# Tuning a minibinder against an ascorbate-specific EIIA protein

The starting design is a 69-residue minibinder that lays two helices against its target, the ascorbate-specific PTS system EIIA component from the Terrabacteria group.

Target sequence: MLESLIKKSLIRLGVEANNREEAIIKAATPLVEEGMIESRYIDAIIRSMNENGPYFVLLPSVALPHARPEEGALQNALGITCLTQPVVFGSQGNDPVKYIFTLSATNDGQHLESLANLSDLFEEPSFFEMLDKASDPQEVMDYLERNGEED

Starting binder: SEEEAERRRRLRILILPLIELIILLAIVFGAAAEDADDEEAAAATRALEAEIRREYEETKREYHEVKAQ

Predicted starting complex, target first:
């Protein structure tokens, strides 16, 4: 379930970044600090973005940066980062990015219920409205708990 | 309204494939880097990459069309 992937320590609200590289580094750093990814995982994300474009900007304002498990995924985890000012990534049609969901998956098991739950969350306007107003990561955890129980 | 509820369901149906496709793109991008010395493998990987990119861009376009309704 999403609650098992998301922890308060992986949530950062009110983050400032001047460009897409800084935004990714800041979004992924909590996962390094918590032992969910190695720092080279961040390098892999940025290298792929530079070489292949910002393909992981999948919805308006929403990016889901990730790399392959062998590039440094240590534990299954999802980070949530909300930027104070949206940042241009170079996406056709989805720029600028304000919300970054940094995904770590250790195997191809990311096709499981977690991806379906994540997609459900992304279509809920109330989730993003809550993210915009939240000042404490606990508010995000409380929202996820309430919506998980209603399922 | 009933129309807005249906539109949201259509958007939701498109989001999961978008997630799956960007995960597949990460795998293919990594495979392309590993295949530098094998011309047949590199060509097969480029063909697969092009197919996944095409599906991803088409699905993104569909999402935006539904969202704009």
């Amino acid at each position: 379930m999403l609650e098992s992937l998301i922890k308060k320590s992986l949530i950062r609200l009110g983050v400032e970044a001047n460009n897409r590289e800084e935004a990714i580094i800041k979004a992924a750093t909590p996962l390094v600090e918590e032992g969910m990814i190695e720092s080279r995982y961040i390098d892999a994300i940025i290298r792929s973005m530079n070489e292949n474009g910002p393909y992981f900007v999948l919805l308006p304002s929403v990016a889901l940066p990730h790399a392959r498990p062998e590039e440094g995924a240590l534990q299954n985890a999802l980070g949530i980062t909300c930027l104070t000012q949206p940042v241009v990534f170079g996406s056709q049609g989805n720029d600028p990015v304000k919300y970054i969901f940094t995904l770590s998956a250790t195997n191809d098991g990311q096709h499981l219920e977690s991806l379906a739950n994540l997609s459900d969350l992304f279509e809920e306007p109330s989730f993003f409205e809550m993210l915009d107003k939240a000042s404490d990561p606990q508010e995000v955890m409380d929202y996820l708990e309430r919506n998980g129980e209603e399922d | 309204s009933e129309e807005e509820a249906e539109r949201r369901r259509r958007l939701r149906i498109l989001i999961l494939p978008l997630i799956e496709l960007i995960i597949l793109l990460a795998i293919v991008f990594g495979a392309a880097a590993e295949d530098a010395d094998d011309e047949e493998a590199a060509a097969a990987t480029r063909a697969l990459e092009a197919e996944i990119r095409r599906e991803y861009e088409e699905t993104k376009r569909e999402y935006h069309e539904v969202k704009a309704q």

The binder's first helix rests Ile15, Ile19 and Ile22 on a largely hydrophobic target surface that includes Tyr55, Leu58, Leu59, Leu64 and Phe122. Its second helix reaches the target's Asn52, Tyr55, Pro60 and Asn94.

Every structure and binding effect here is computed, not measured. Each step mutates the working design, the best so far, and only an improvement is carried forward. Mutated residues belong to the binder, and the partners they touch belong to the target.

## Step 1: I19A/I22V

Both isoleucines contact Leu58 and Leu64. Ile19 also reaches Phe122, while Ile22 meets Tyr55, Phe56 and His66. I19A/I22V is predicted to impair binding severely. No reliable pose emerges, perhaps because the shorter side chains leave the hydrophobic center underfilled.

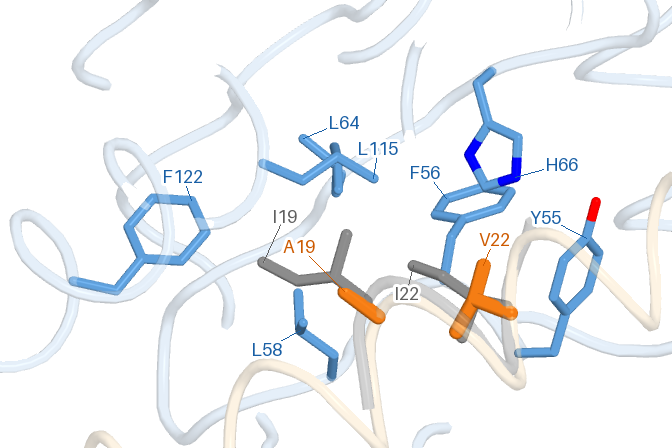
I19A/I22V overlaid on the earlier pose near Tyr55, Leu58 and Phe122, with old side chains gray, new ones orange and target residues blue. The close-ups each come from a single predicted structure, whose polar contacts are dashed; the discussion ignores those that don't recur across predictions.

## Step 2: L18V/I27L

Leu18 rests on Leu58, and Ile27 grazes Arg68 and Asp108. With L18V/I27L introduced, predicted affinity falls sharply. The binder's placement becomes uncertain; valine may be too short for Leu58, though neither mutation is tested alone.

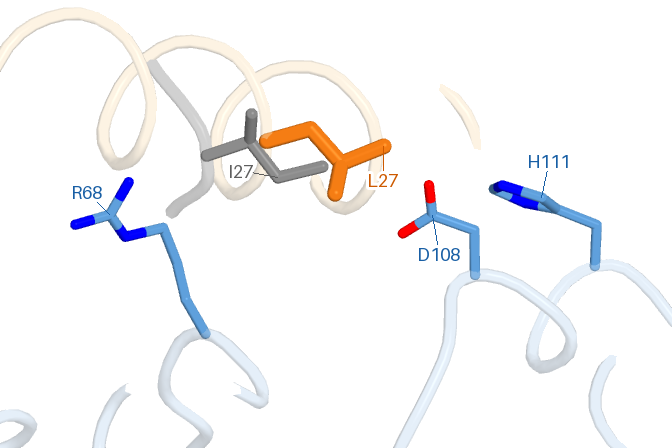
I27L overlaid on the earlier pose beside Arg68, Asp108 and His111.

## Step 3: R53P/K67Q

In the second helix, Arg53 hydrogen-bonds to the Asn52 backbone and Lys67 leans on Pro60. Against the working design, R53P/K67Q loses on predicted binding by a wide margin. Pro53 makes no lasting contact, and Gln67 only brushes Pro60. Proline lacks a backbone hydrogen-bond donor and may also distort the helix.

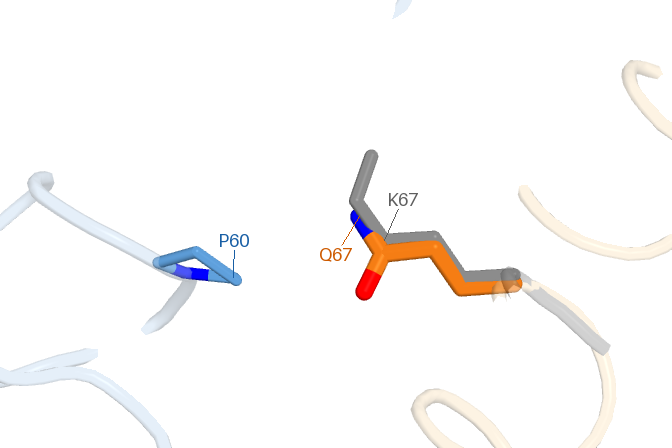
K67Q beside Pro60.

## Step 4: E20D/I22L

Glu20 skims Leu115, while Ile22 sits centrally and makes a backbone hydrogen bond to His66. The E20D/I22L variant's predicted affinity is much lower. Asp20 has no steady partner, and Leu22 keeps the bond but misses Leu58. The binder's Leu16, Ile19 and Lys67 also lose contacts, suggesting that the whole interface seats less snugly.

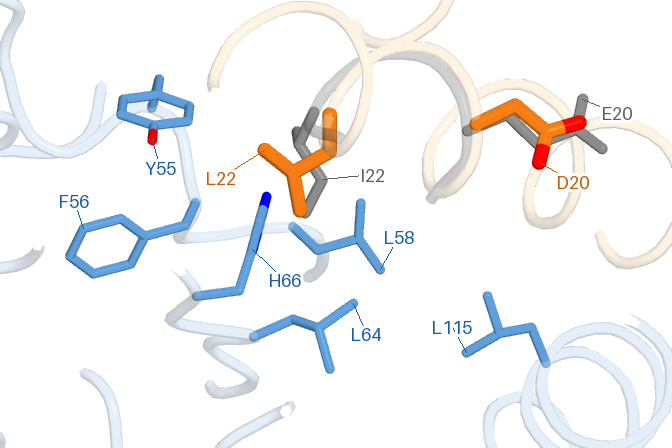
E20D/I22L among Tyr55, Leu58, His66 and Leu115.

## Step 5: A26V/F29Y

Ala26 lies just within reach of Tyr55, His66 and Arg68, and Phe29 contacts Asn52 and Tyr55. A26V/F29Y is expected to make a looser binder. Tyr29 keeps the same partners, and Val26 presses against Tyr55, His66 and Ala67. The added contact does not explain the loss, although branched valine may fit this helical position poorly.

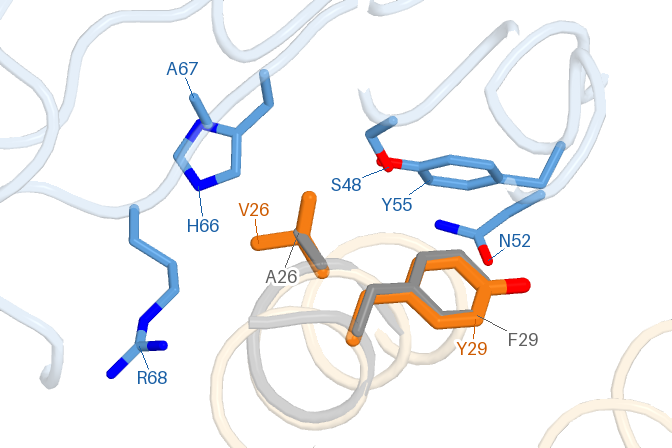
A26V/F29Y near Asn52, Tyr55, His66 and Ala67.

## Step 6: I23L/F29L

Ile23 touches His66 and Leu115, while Phe29 lies against Asn52 and Tyr55. I23L/F29L is predicted to improve binding, and becomes the working design. Leu23 keeps His66 and trades Leu115 for Leu103, Leu29 retains its partners, and the binder's Arg12 gains Asp120. Leucine's shape and helix preference may help, but the credit belongs to the pair.

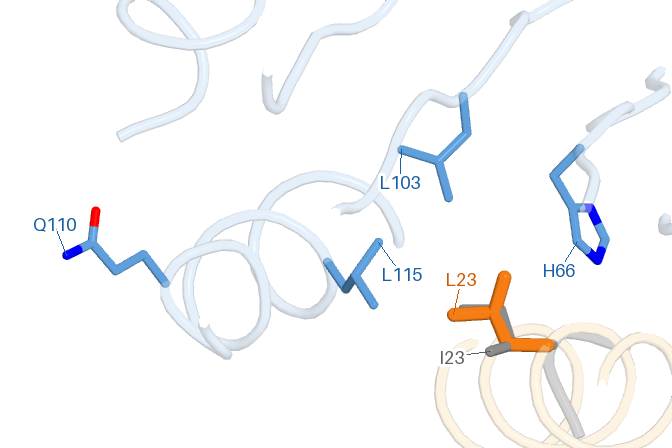
I23L among His66, Leu103 and Leu115.

## Step 7: L11K/Y56W

Leu11 grazes Glu123, and Tyr56 hydrogen-bonds to the Tyr55 backbone. With L11K/Y56W introduced, modelled affinity drops steeply. Lys11 meets Glu123, but Trp56 has no stable contact and the binder shifts. Losing the tyrosine hydroxyl may remove an anchor for the second helix.

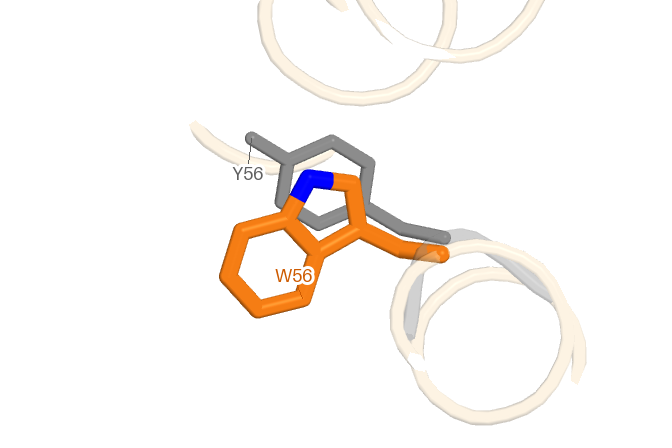
Y56W with the old binder overlaid on the new pose, and no target residue close enough to draw.

## Step 8: L11M/L23R

Leu11 lies at the fringe near Glu123, whereas Leu23 contacts His66 and Leu103. On computed binding, L11M/L23R loses heavily to the working design. Met11 settles against Glu123, Arg23 exchanges Leu103 for Leu115, and the binder's Lys67 leaves Pro60. Placing a charge among hydrophobic neighbors is a plausible cost.

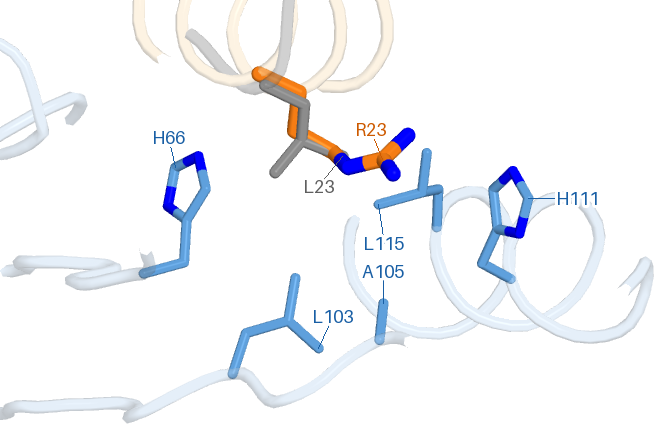
L23R among His66, Leu103 and Leu115.

## Step 9: Y63W/K67E

Tyr63 covers Leu59 and Pro60, and Lys67 also touches Pro60. The Y63W/K67E variant's computed affinity is about the same, so the working design stays. Trp63 covers the same residues, while Glu67 disengages. Either ring seems to suit this nonpolar patch, and the lysine contact may be dispensable.

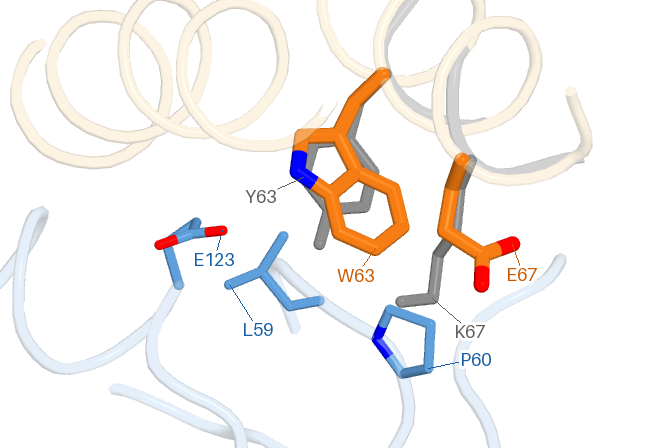
Y63W/K67E near Leu59, Pro60 and Glu123.

## Step 10: I15W/L25F

Ile15 nestles among Leu59, Ser119, Phe122 and Glu123, and Leu25 rests on Tyr55. I15W/L25F is predicted to make a far looser binder. Phe25 keeps Tyr55, while Trp15 spreads toward Leu58 and hydrogen-bonds to the Leu115 backbone. The binder's Arg12 and Leu16 lose earlier packing, so the large ring may be displacing its helix.

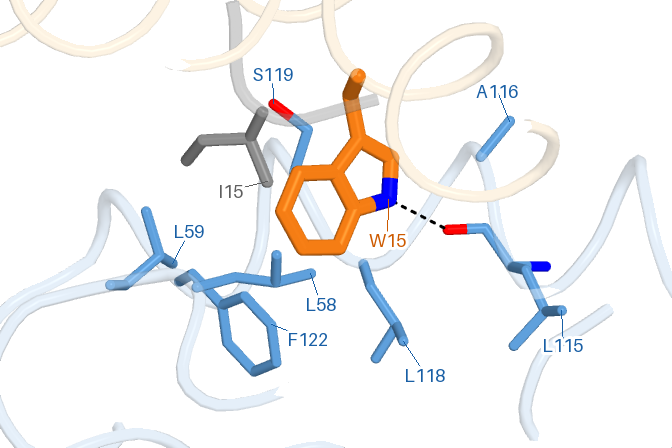
I15W among Leu58, Leu59, Leu115 and Phe122.

## Step 11: A26S/L29Y

Ala26 lightly touches Tyr55, His66 and Arg68, and Leu29 meets Asn52 and Tyr55. A26S/L29Y makes little difference to modelled binding, and is not kept. Ser26 rests on Tyr55, and Tyr29 preserves leucine's partners. Tyrosine thus seems tolerable here, which casts more suspicion on the valine of step 5.

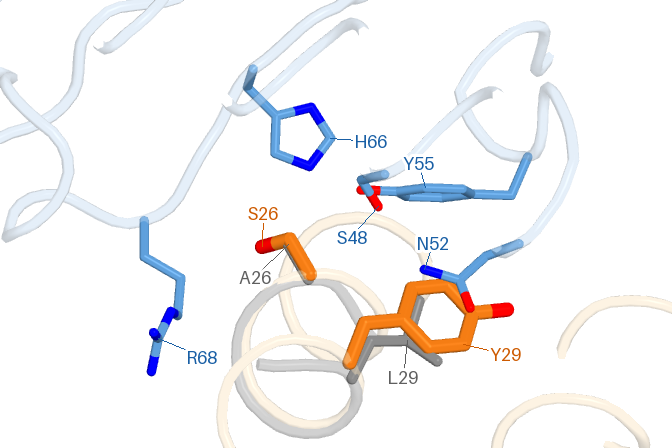
A26S/L29Y near Asn52, Tyr55 and His66.

## Step 12: L18W/I22N

Leu18 contacts Leu58, and Ile22 sits among Tyr55, Phe56, Leu58, Leu64 and His66. With L18W/I22N introduced, expected affinity falls a long way. Trp18 adds Leu59, and Asn22 adds hydrogen bonds to His66 and the Tyr55 backbone. However, Asn22 misses Leu64, and the binder's Ile19 loses Leu58 and Leu64. New polar bonds apparently cannot repay disrupted hydrophobic packing.

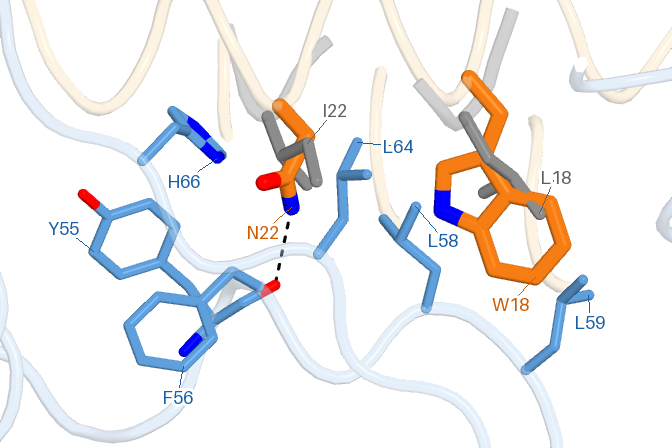
L18W/I22N among Tyr55, Leu58, Leu59 and His66.

## Step 13: L23I/A26E

Leu23 touches His66 and Leu103, while Ala26 skims Tyr55, His66 and Arg68. On predicted binding, L23I/A26E roughly ties with the working design, which stays. Ile23 keeps both partners and adds Leu115. Glu26 hydrogen-bonds to Ser48 and Tyr55 but approaches Glu71, so repulsion may offset the new bonds.

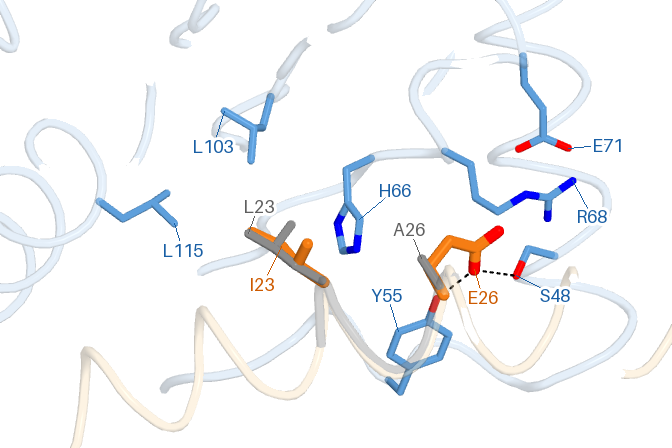
L23I/A26E near Ser48, Tyr55, Glu71 and Leu103.

## Step 14: L18E/I27V

Leu18 lies against Leu58, and Ile27 just reaches Arg68. The L18E/I27V variant's predicted affinity is far lower. No dependable pose appears. A carboxylate is a poor partner for leucine, making Glu18 the likelier cause, although position 27 changes too.

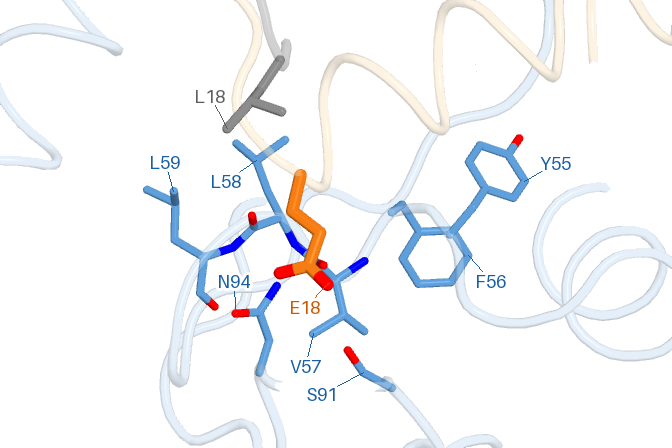
L18E overlaid on the earlier pose near Tyr55, Leu58 and Leu59.

## Step 15: A26Y/R53N

Ala26 is in slight contact with Tyr55, His66 and Arg68, and Arg53 now only grazes Asn52. A26Y/R53N is expected to make a much looser binder. Tyr26 extends along His66 to Pro69, Asn53 finds no steady partner, and the binder's Leu25 loses Tyr55. The ring may wedge the helix away, or the long arginine may be missed.

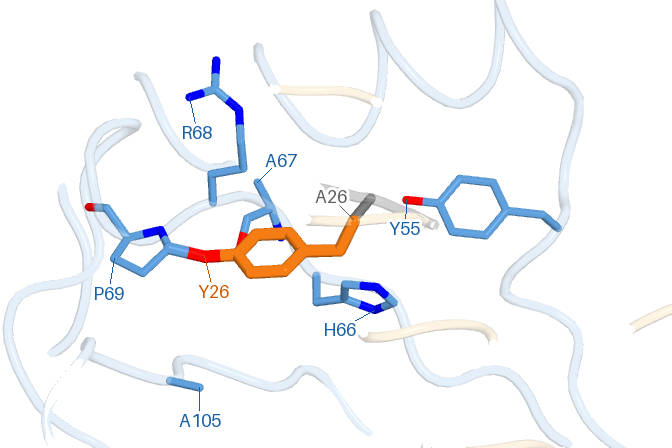
A26Y beside Tyr55, His66, Arg68 and Pro69.

## Step 16: E34D/K60Q

Glu34 forms a salt bridge with Arg68, and Lys60 brushes Gln92 and Asn94. E34D/K60Q is predicted to improve binding, and is carried forward. Asp34 preserves the bridge, while Gln60 hydrogen-bonds to Asn94 and the Leu58 backbone. Glutamine's amide can both donate and accept hydrogen bonds, which may suit these loops, though its contribution is not isolated.

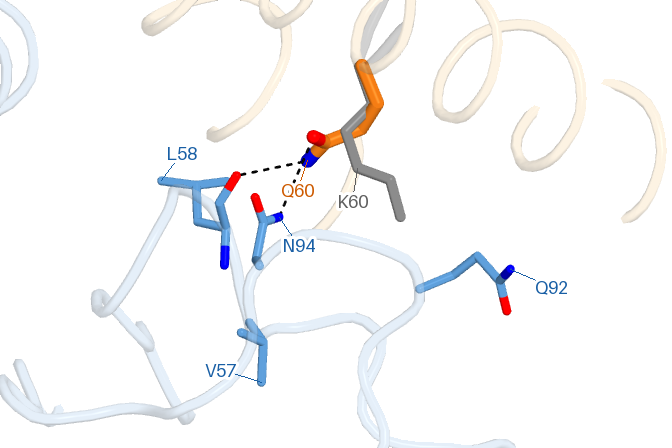
K60Q near Leu58, Gln92 and Asn94.

## What this target wants

The best design combines I23L/F29L with E34D/K60Q. It is predicted to bind better than the start, with a confidently modelled interface.

Final binder: SEEEAERRRRLRILILPLIELILLLAIVLGAAADDADDEEAAAATRALEAEIRREYEETQREYHEVKAQ

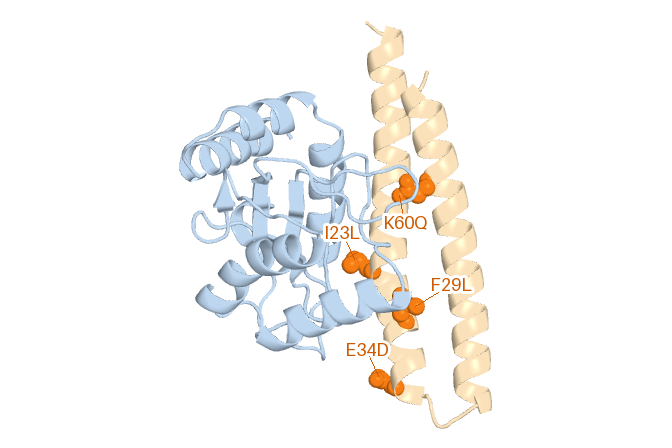
The final complex, with the target pale blue, the binder pale orange and side chains that differ from the start as orange spheres.

Because the mutations come in pairs, single-position preferences are inferences. The predictions favor a medium-sized aliphatic core on the binder: Ile15, Leu18, Ile19 and Ile22, with leucine or isoleucine at 23. Shape seems to matter, since even conservative swaps at 18 and 22 belong to variants that fare badly.

Around that core, they favor Leu25 and Leu29 against the target's Tyr55, an acid at 34 facing Arg68, and an aromatic ring at 63 over Leu59 and Pro60. The binder's Arg53, Tyr56, Gln60 and His64 supply hydrogen bonds to target backbone and Asn94. Position 26 appears to accept alanine, serine or glutamate more readily than valine or tyrosine.

The predictions disfavor shrinking the core, crowding it with tryptophan, adding charged or polar groups to it, and placing proline in the second helix. New contacts seem worth little when they unsettle the packing already in place.